# Recognition of ENY2 by a helical minibinder

The target was the transcription and mRNA export factor ENY2 from Dictyostelium discoideum.

Target sequence: MASTTTTILPKDHIKLRSTIHQKLIESGEKERLKVLLKSKLVEGGWRDEVKIACREYIKNNQNENFKIEDLIALITPIAKKKVPPQVKADLIKRIRKFLGPNIQNHHHHHIHIQSNTPNSPHH

Starting binder sequence: EEEEEEEEKKFIKKKKKKEKKIRKKMKKLYKKLLKGGMSKEKAMRYVAYRLVYSLQQMLYDDIYIDSLIMELV

Predicted starting complex, target first:
């Protein structure tokens, strides 16, 4: 199979990603997605996890040898903890809904918008 | 496909570089707090909370949403 002639080219994927970035930024939807994500993580108790981990570490390492590097190594995985699968799925669904129903048609970033607007610019 | 792999590697490298910068800033902040007279215990707690906040802001304000776009396409 010729990867350059019959399938979506890598350039087209990079272009599409750039277009999606721009649309989300210009519309303010990216900021709304960030707010939603932050809210979901706050509900999950990340702040309390950090407080507990810090207190336990400091309590167990009260000698003169504890170092800031060890605390950073302890806390970093907590801060990078995976977003729950349901939250991820909700965010992806919201992005797809914002962009429109036929995202798999990658001929041109404006073709779907123009062909799908009989009286409404959004659909 | 080779351009997509290079794009992904570049994204991962950018993410790691931002995280490294944040960790360096936290070490500097810790030293500054100690020089200012704060106890070790208080300085570590403060830095821990600042680290979590900074990493979350970096990941969830820029990096996480951008990673979803990479996966979506």
């Amino acid at each position: 199979m010729a990867s350059t002639t019959t399938t979506i080219l890598p350039k087209d994927h990079i272009k599409l990603r750039s277009t999606i970035h721009q649309k989300l930024i210009e519309s303010g939807e990216k900021e709304r997605l960030k707010v939603l994500l932050k809210s979901k993580l706050v509900e999950g108790g990340w702040r309390d996890e950090v407080k507990i981990a810090c207190r336990e570490y400091i309590k167990n390492n009260q000698n003169e040898n504890f170092k800031i590097e060890d605390l950073i190594a302890l806390i970093t995985p907590i801060a990078k903890k995976k977003v729950p699968p349901q939250v991820k799925a909700d965010l992806i669904k919201r992005i797809r809904k914002f962009l429109g129903p036929n995202i798999q048609n990658h001929h041109h970033h404006h073709i779907h918008i123009q062909s799908n607007t009989p009286n409404s610019p959004h659909h | 496909e080779e351009e997509e792999e290079e794009e992904e590697k570049k994204f991962i490298k950018k993410k790691k570089k931002k995280e490294k910068k944040i960790r360096k800033k936290m070490k500097k902040l810790y030293k500054k707090l100690l020089k200012g007279g704060m106890s070790k215990e208080k300085a570590m707690r403060y830095v821990a909370y600042r680290l979590v906040y900074s990493l979350q802001q970096m990941l969830y304000d820029d990096i996480y949403i951008d990673s979803l776009i990479m996966e979506l396409v």

All structures and binding effects described here were computed rather than measured.

## Around target Arg17 and Ile68

In the first trial, E4D, M26I and Y53H together kept predicted binding about steady. In the binder's first helix, Asp4 formed a salt bridge with target Arg17, which Glu4 had only grazed, and Ile26 settled against target Ile68 and Ile72, where Met26 had just reached Ile72. In its second helix, His53 lacked the faint contact of Tyr53 with target Lys38. Packing lost elsewhere may have offset the gains, and the starting design remained the running best.

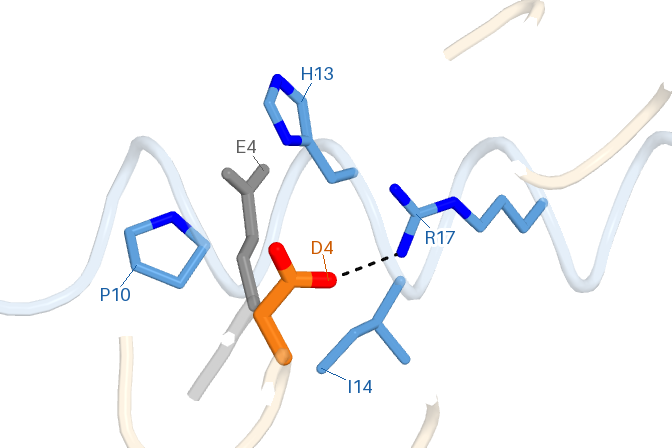
Binder mutation E4D beside target Pro10, His13, Ile14 and Arg17, with the old side chain in gray, the new one in orange and target residues in blue. In every panel, a dashed line is a polar contact in that particular model; the text follows the consensus of the predictions, so the two can differ.

The binder carrying I69V and M70F, both in the third helix, was predicted to underperform the running best. Binder Ile69 had rested against target Arg17, Ile20, His21 and Leu24, and the shorter valine no longer reached Leu24. Binder Phe70 kept the methionine's contact with target Arg17 and added target His123. A less well filled hydrophobic site was a plausible cause, and neither mutation was kept.

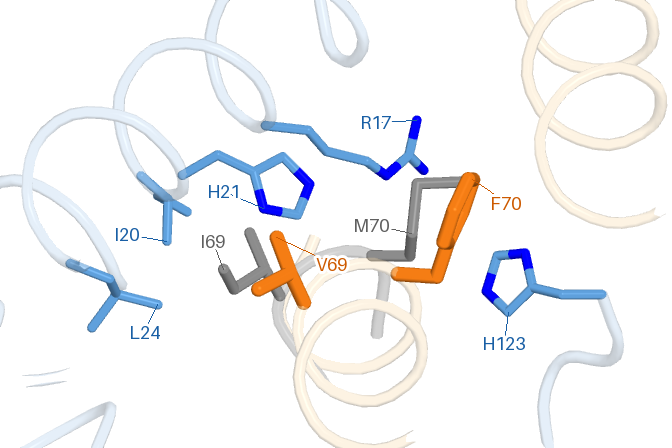
Binder mutations I69V and M70F with target Arg17, Ile20, His21, Leu24 and His123.

The modeled complex suggested that Y30F and D61S tightened binding relative to the running best. In the binder's first helix, Phe30 lay against target Ile68 as the tyrosine had, but without a polar hydroxyl. In the loop before its third helix, Ser61 only brushed target Lys34, against which Asp61 had packed. Nearby, binder Leu59 gained contact with target Leu41 and Trp46, so a smaller loop residue may have let it seat better. Both mutations were carried forward, their separate contributions unknown.

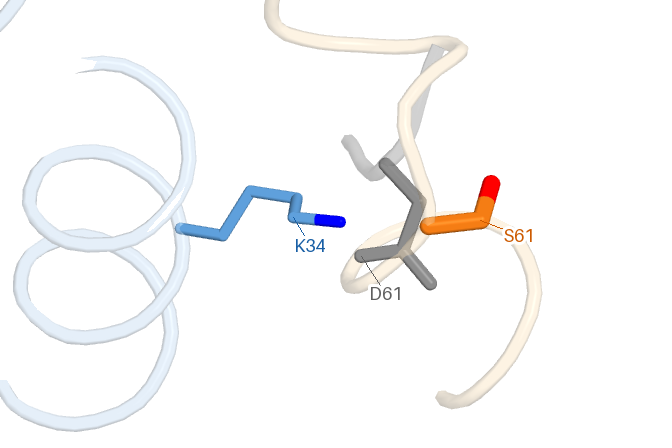
Binder mutation D61S beside target Lys34.

## The Trp46 patch and the binder's ends

Here E3L and L59F lowered predicted binding sharply. Binder Leu59, late in the second helix, had nestled among target Leu37, Leu41, Trp46 and Val83. Of these, phenylalanine retained only Trp46, and it lay against target Ala79 and Lys80 instead. Near the binder's N terminus, Leu3 leaned on target Lys11, which Glu3 had scarcely met. The rigid ring probably fitted the hydrophobic patch less well than leucine, although E3L could have contributed. Both were dropped.

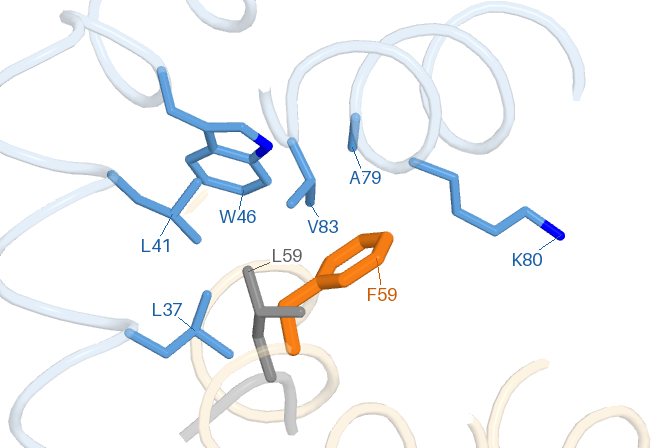
Binder mutation L59F among target Leu37, Leu41, Trp46, Ala79, Lys80 and Val83.

With R23F and L72E, the binder roughly matched the running best in predicted binding. Phe23, in its first helix, preserved the arginine's contact with target Ile72 and added Thr76. Near its C terminus, Leu72 had touched target Ile95 and Arg96, whereas Glu72 touched Ile92 and formed a salt bridge with Arg96. This mixed surface seemed to accept either a nonpolar or an acidic partner, and the running best was unchanged.

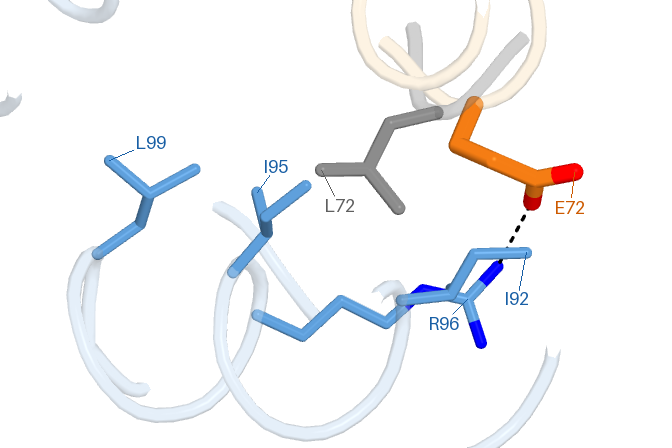
Binder mutation L72E with target Ile92, Ile95, Arg96 and Leu99.

Modeling suggested that E4H and D62T greatly loosened binding. In the running best, binder Glu4 made a hydrogen bond to target His13 and a salt bridge to Arg17, while His4 merely rested on target Pro10 and Ile14. At the start of the binder's third helix, Asp62 had paired with target Lys30 and Lys34, and threonine kept only packing against Lys30. Each mutation removed an acid from a basic surface, which likely explained the loss. Neither was retained.

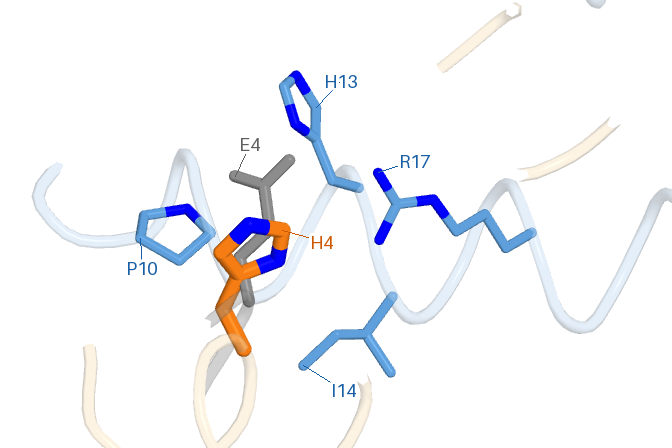
Binder mutation E4H with target Pro10, His13, Ile14 and Arg17.

## Basic surfaces facing the second and third helices

In the next trial, Y49D and Q56E raised predicted binding. Both lay in the binder's second helix, opposite a basic stretch of the target. Asp49 kept the tyrosine's contact with target Lys51 and added a salt bridge to Arg55. Glu56, nearly the same shape as glutamine, stayed against target Trp46 and gained a salt bridge to Arg47. Complementary charge had apparently been added at no cost in packing, and this design became the running best.

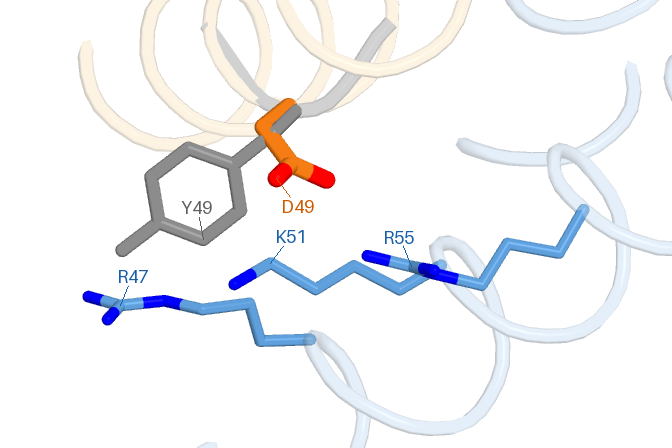
Binder mutation Y49D with target Arg47, Lys51 and Arg55.

The variant carrying R45D and Y64Q fell short of the running best in predicted binding. Binder Tyr64, in the third helix, had spanned target Leu37 and Leu91, but glutamine reached only Leu37. In the second helix, binder Asp45 hardly met target Arg55, much like the arginine before it, and binder Asp49 lost its bridge to that residue. The extra acid thus found no partner, while removing the ring probably cost hydrophobic packing. The pair was discarded.

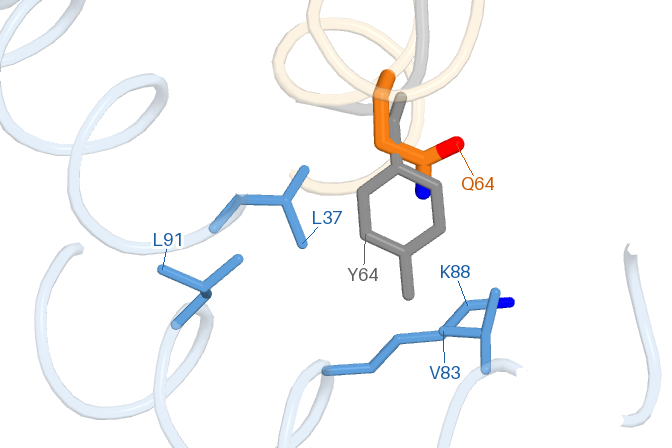
Binder mutation Y64Q with target Leu37, Val83, Lys88 and Leu91.

The modeled complex indicated that Y64W and V73K loosened binding. Binder Trp64 maintained the tyrosine's contacts with target Leu37 and Leu91 and added Lys88. The binder's terminal Val73 had lain against target His13, Leu16 and Arg17. Lysine gained a hydrogen bond to the Leu16 backbone but left His13 and brought positive charge close to Arg17, and binder Glu4 lost its hold on both. Repulsion was a plausible cause, though the bulkier ring could not be excluded, and the running best stood.

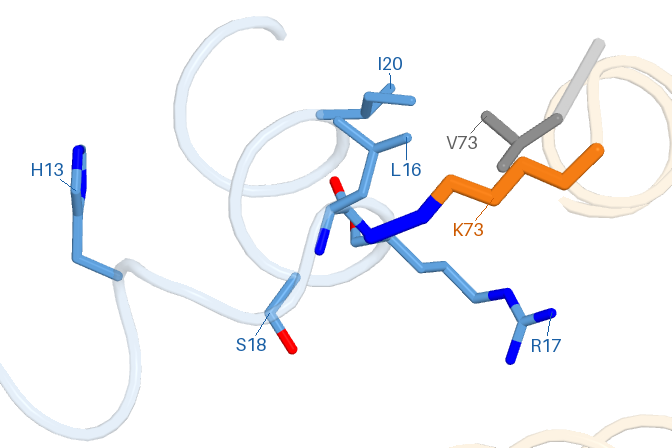
Binder mutation V73K with target His13, Leu16, Arg17, Ser18 and Ile20.

Here M58Q and M70F left predicted binding about level, and neither was adopted. Binder position 58, in the second helix, had no lasting target contact with either side chain. Binder Phe70 lay on target Arg17 as Met70 had, though without the backbone hydrogen bond. This apparent tolerance of phenylalanine pointed to I69V as the likelier cause of the second trial's loss.

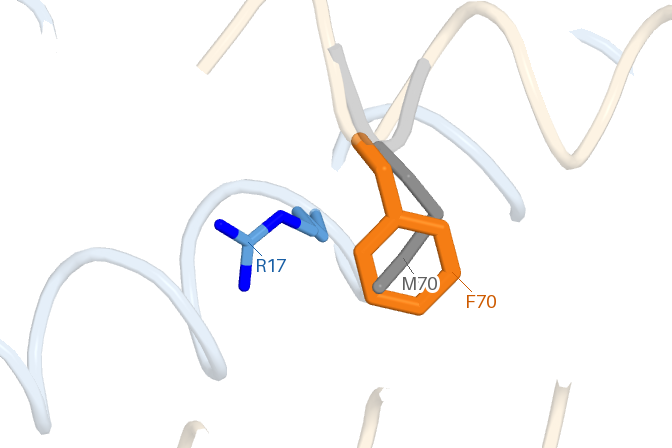
Binder mutation M70F beside target Arg17.

## Binder Glu56 and Asp49

The binder bearing K15W, E56W and I69E was predicted to underperform the running best by a wide margin. Its Trp15, in the first helix, replaced a like-charge approach to target Lys80 with packing on Thr76 and Lys80. Its Trp56 spread over target Leu37, Lys38, Leu41 and Trp46 but gave up the bridge to Arg47. Its Glu69 paired with target Arg17 while abandoning Ile20, His21 and Leu24. The whole binder also shifted, which blurred attribution, but the new contacts seemingly could not replace the old. All three were rejected.

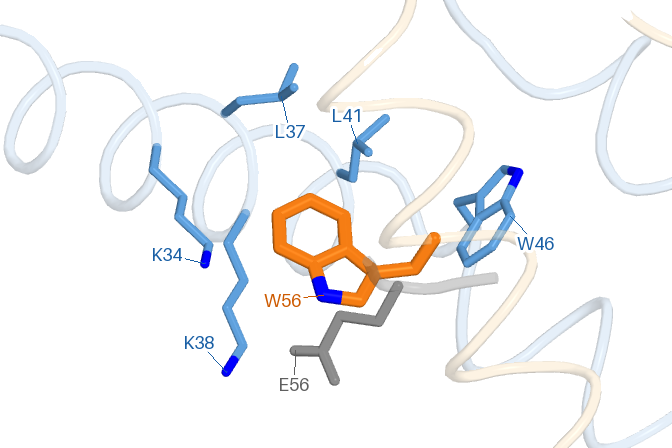
Binder mutation E56W with target Lys34, Leu37, Lys38, Leu41 and Trp46, the old binder superimposed on the new pose.

The model suggested that E2M and D49Q did not appreciably change binding. Position 2, at the binder's N terminus, made no stable target contact before or after. Binder Gln49 lost the aspartate's packing on target Lys51 and its bridge to Arg55. That bridge therefore looked dispensable, although new contacts elsewhere, such as binder Arg45 with target Ile58, may have compensated. The running best stayed as it was.

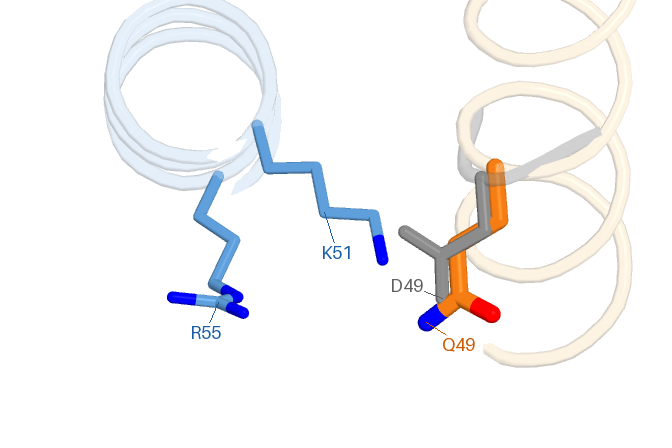
Binder mutation D49Q with target Lys51 and Arg55.

Together, E56Q and S61N lowered predicted binding steeply. Binder Gln56 remained on target Trp46 but lacked the charge to pair with Arg47. In the binder's loop, Asn61 pressed against target Lys34, as the original aspartate had and serine scarcely did. The result fitted a preference for an acid at position 56, a small residue at 61, or both, and the running best kept Glu56 and Ser61.

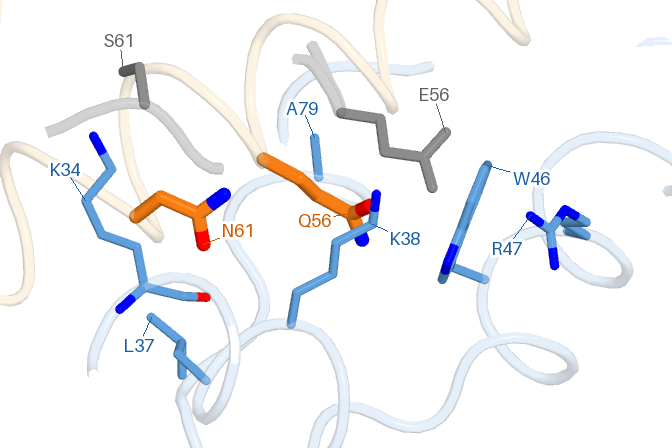
Binder mutations E56Q and S61N with target Lys34, Leu37, Lys38, Trp46, Arg47 and Ala79.

## Nonpolar contacts near target Cys54 and Ile92

Carrying A48L and V52M in its second helix, the binder trailed the running best in predicted binding. Its Leu48 pressed on target Cys54 and Leu71, which alanine had only skimmed. Its Met52 kept the valine's contacts with target Trp46 and Val50 and exchanged Lys51 for Arg47 and Ile75. Binder Asp49 switched its bridge from target Arg55 to Lys51. These contacts did not readily explain the loss, though crowding was possible, and both mutations were set aside.

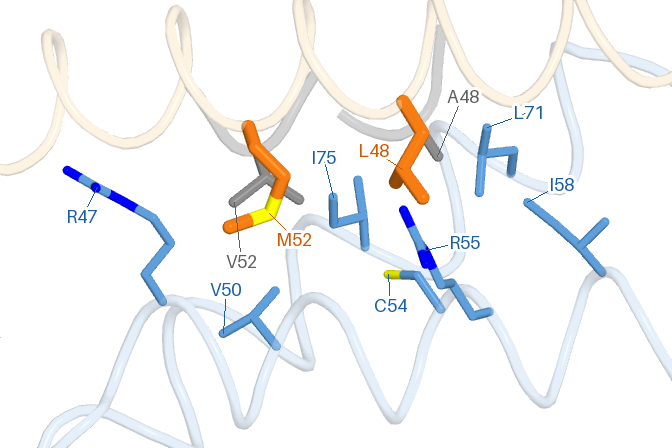
Binder mutations A48L and V52M with target Arg47, Val50, Cys54, Leu71 and Ile75.

The modeled complex suggested that M26I, M70F and L72M tightened binding slightly. Binder Ile26 reached target Ile68 as well as Ile72, and binder Phe70 stayed on target Arg17 without the backbone hydrogen bond. Binder Leu72 had touched only target Arg96 in the running best, whereas the longer, flexible methionine also reached Ile92 and Ile95. Broader nonpolar packing may have supplied the small gain, but no mutation was tested alone. All three were kept.

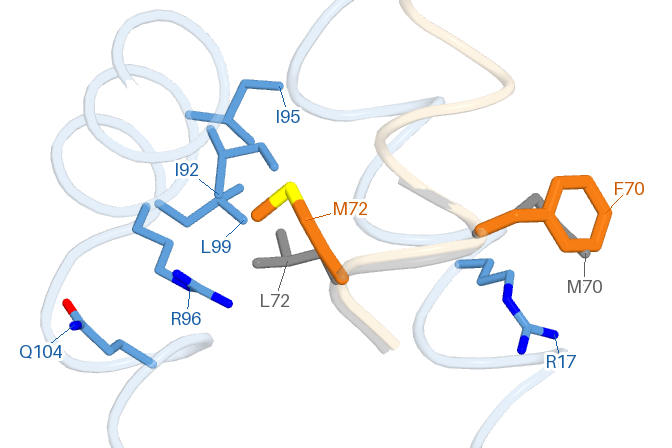
Binder mutations M70F and L72M with target Arg17, Ile92, Ile95 and Arg96.

## The interface as a whole

The best design overall combined M26I, Y30F, Y49D, Q56E, D61S, M70F and L72M, and was predicted to bind far better than the starting design.

Final binder sequence: EEEEEEEEKKFIKKKKKKEKKIRKKIKKLFKKLLKGGMSKEKAMRYVADRLVYSLEQMLYSDIYIDSLIFEMV

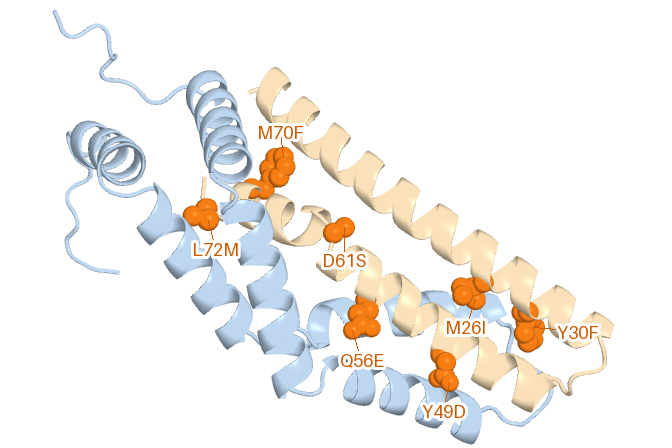
The final complex, with the target in pale blue, the binder in pale orange and side chains that differ from the start as orange spheres.

The predictions favored nonpolar side chains sized to their sites, although each positional preference was inferred from mutations made in groups. Binder Leu59 suited the patch around target Trp46, binder Ile69 reached target Ile20 and Leu24, and binder Tyr64 spanned target Leu37 and Leu91. Binder Ile26 and Phe30 covered target Ile68, and binder Met72 extended over target Ile92 and Ile95.

Around this packing, the predictions favored acids facing the target's basic residues, chiefly binder Glu4 opposite Arg17, Glu56 opposite Arg47, and Asp62 opposite Lys30 and Lys34. They also favored compact residues at binder positions 48, 52 and 61, while positions 23, 49, 58, 70 and 72 appeared more permissive. The binder changes to avoid, by the same predictions, were neutralizing those acids, enlarging the compact residues, placing phenylalanine at 59 or glutamine at 64, shortening or charging Ile69, and putting a positive charge at 73 beside target Arg17.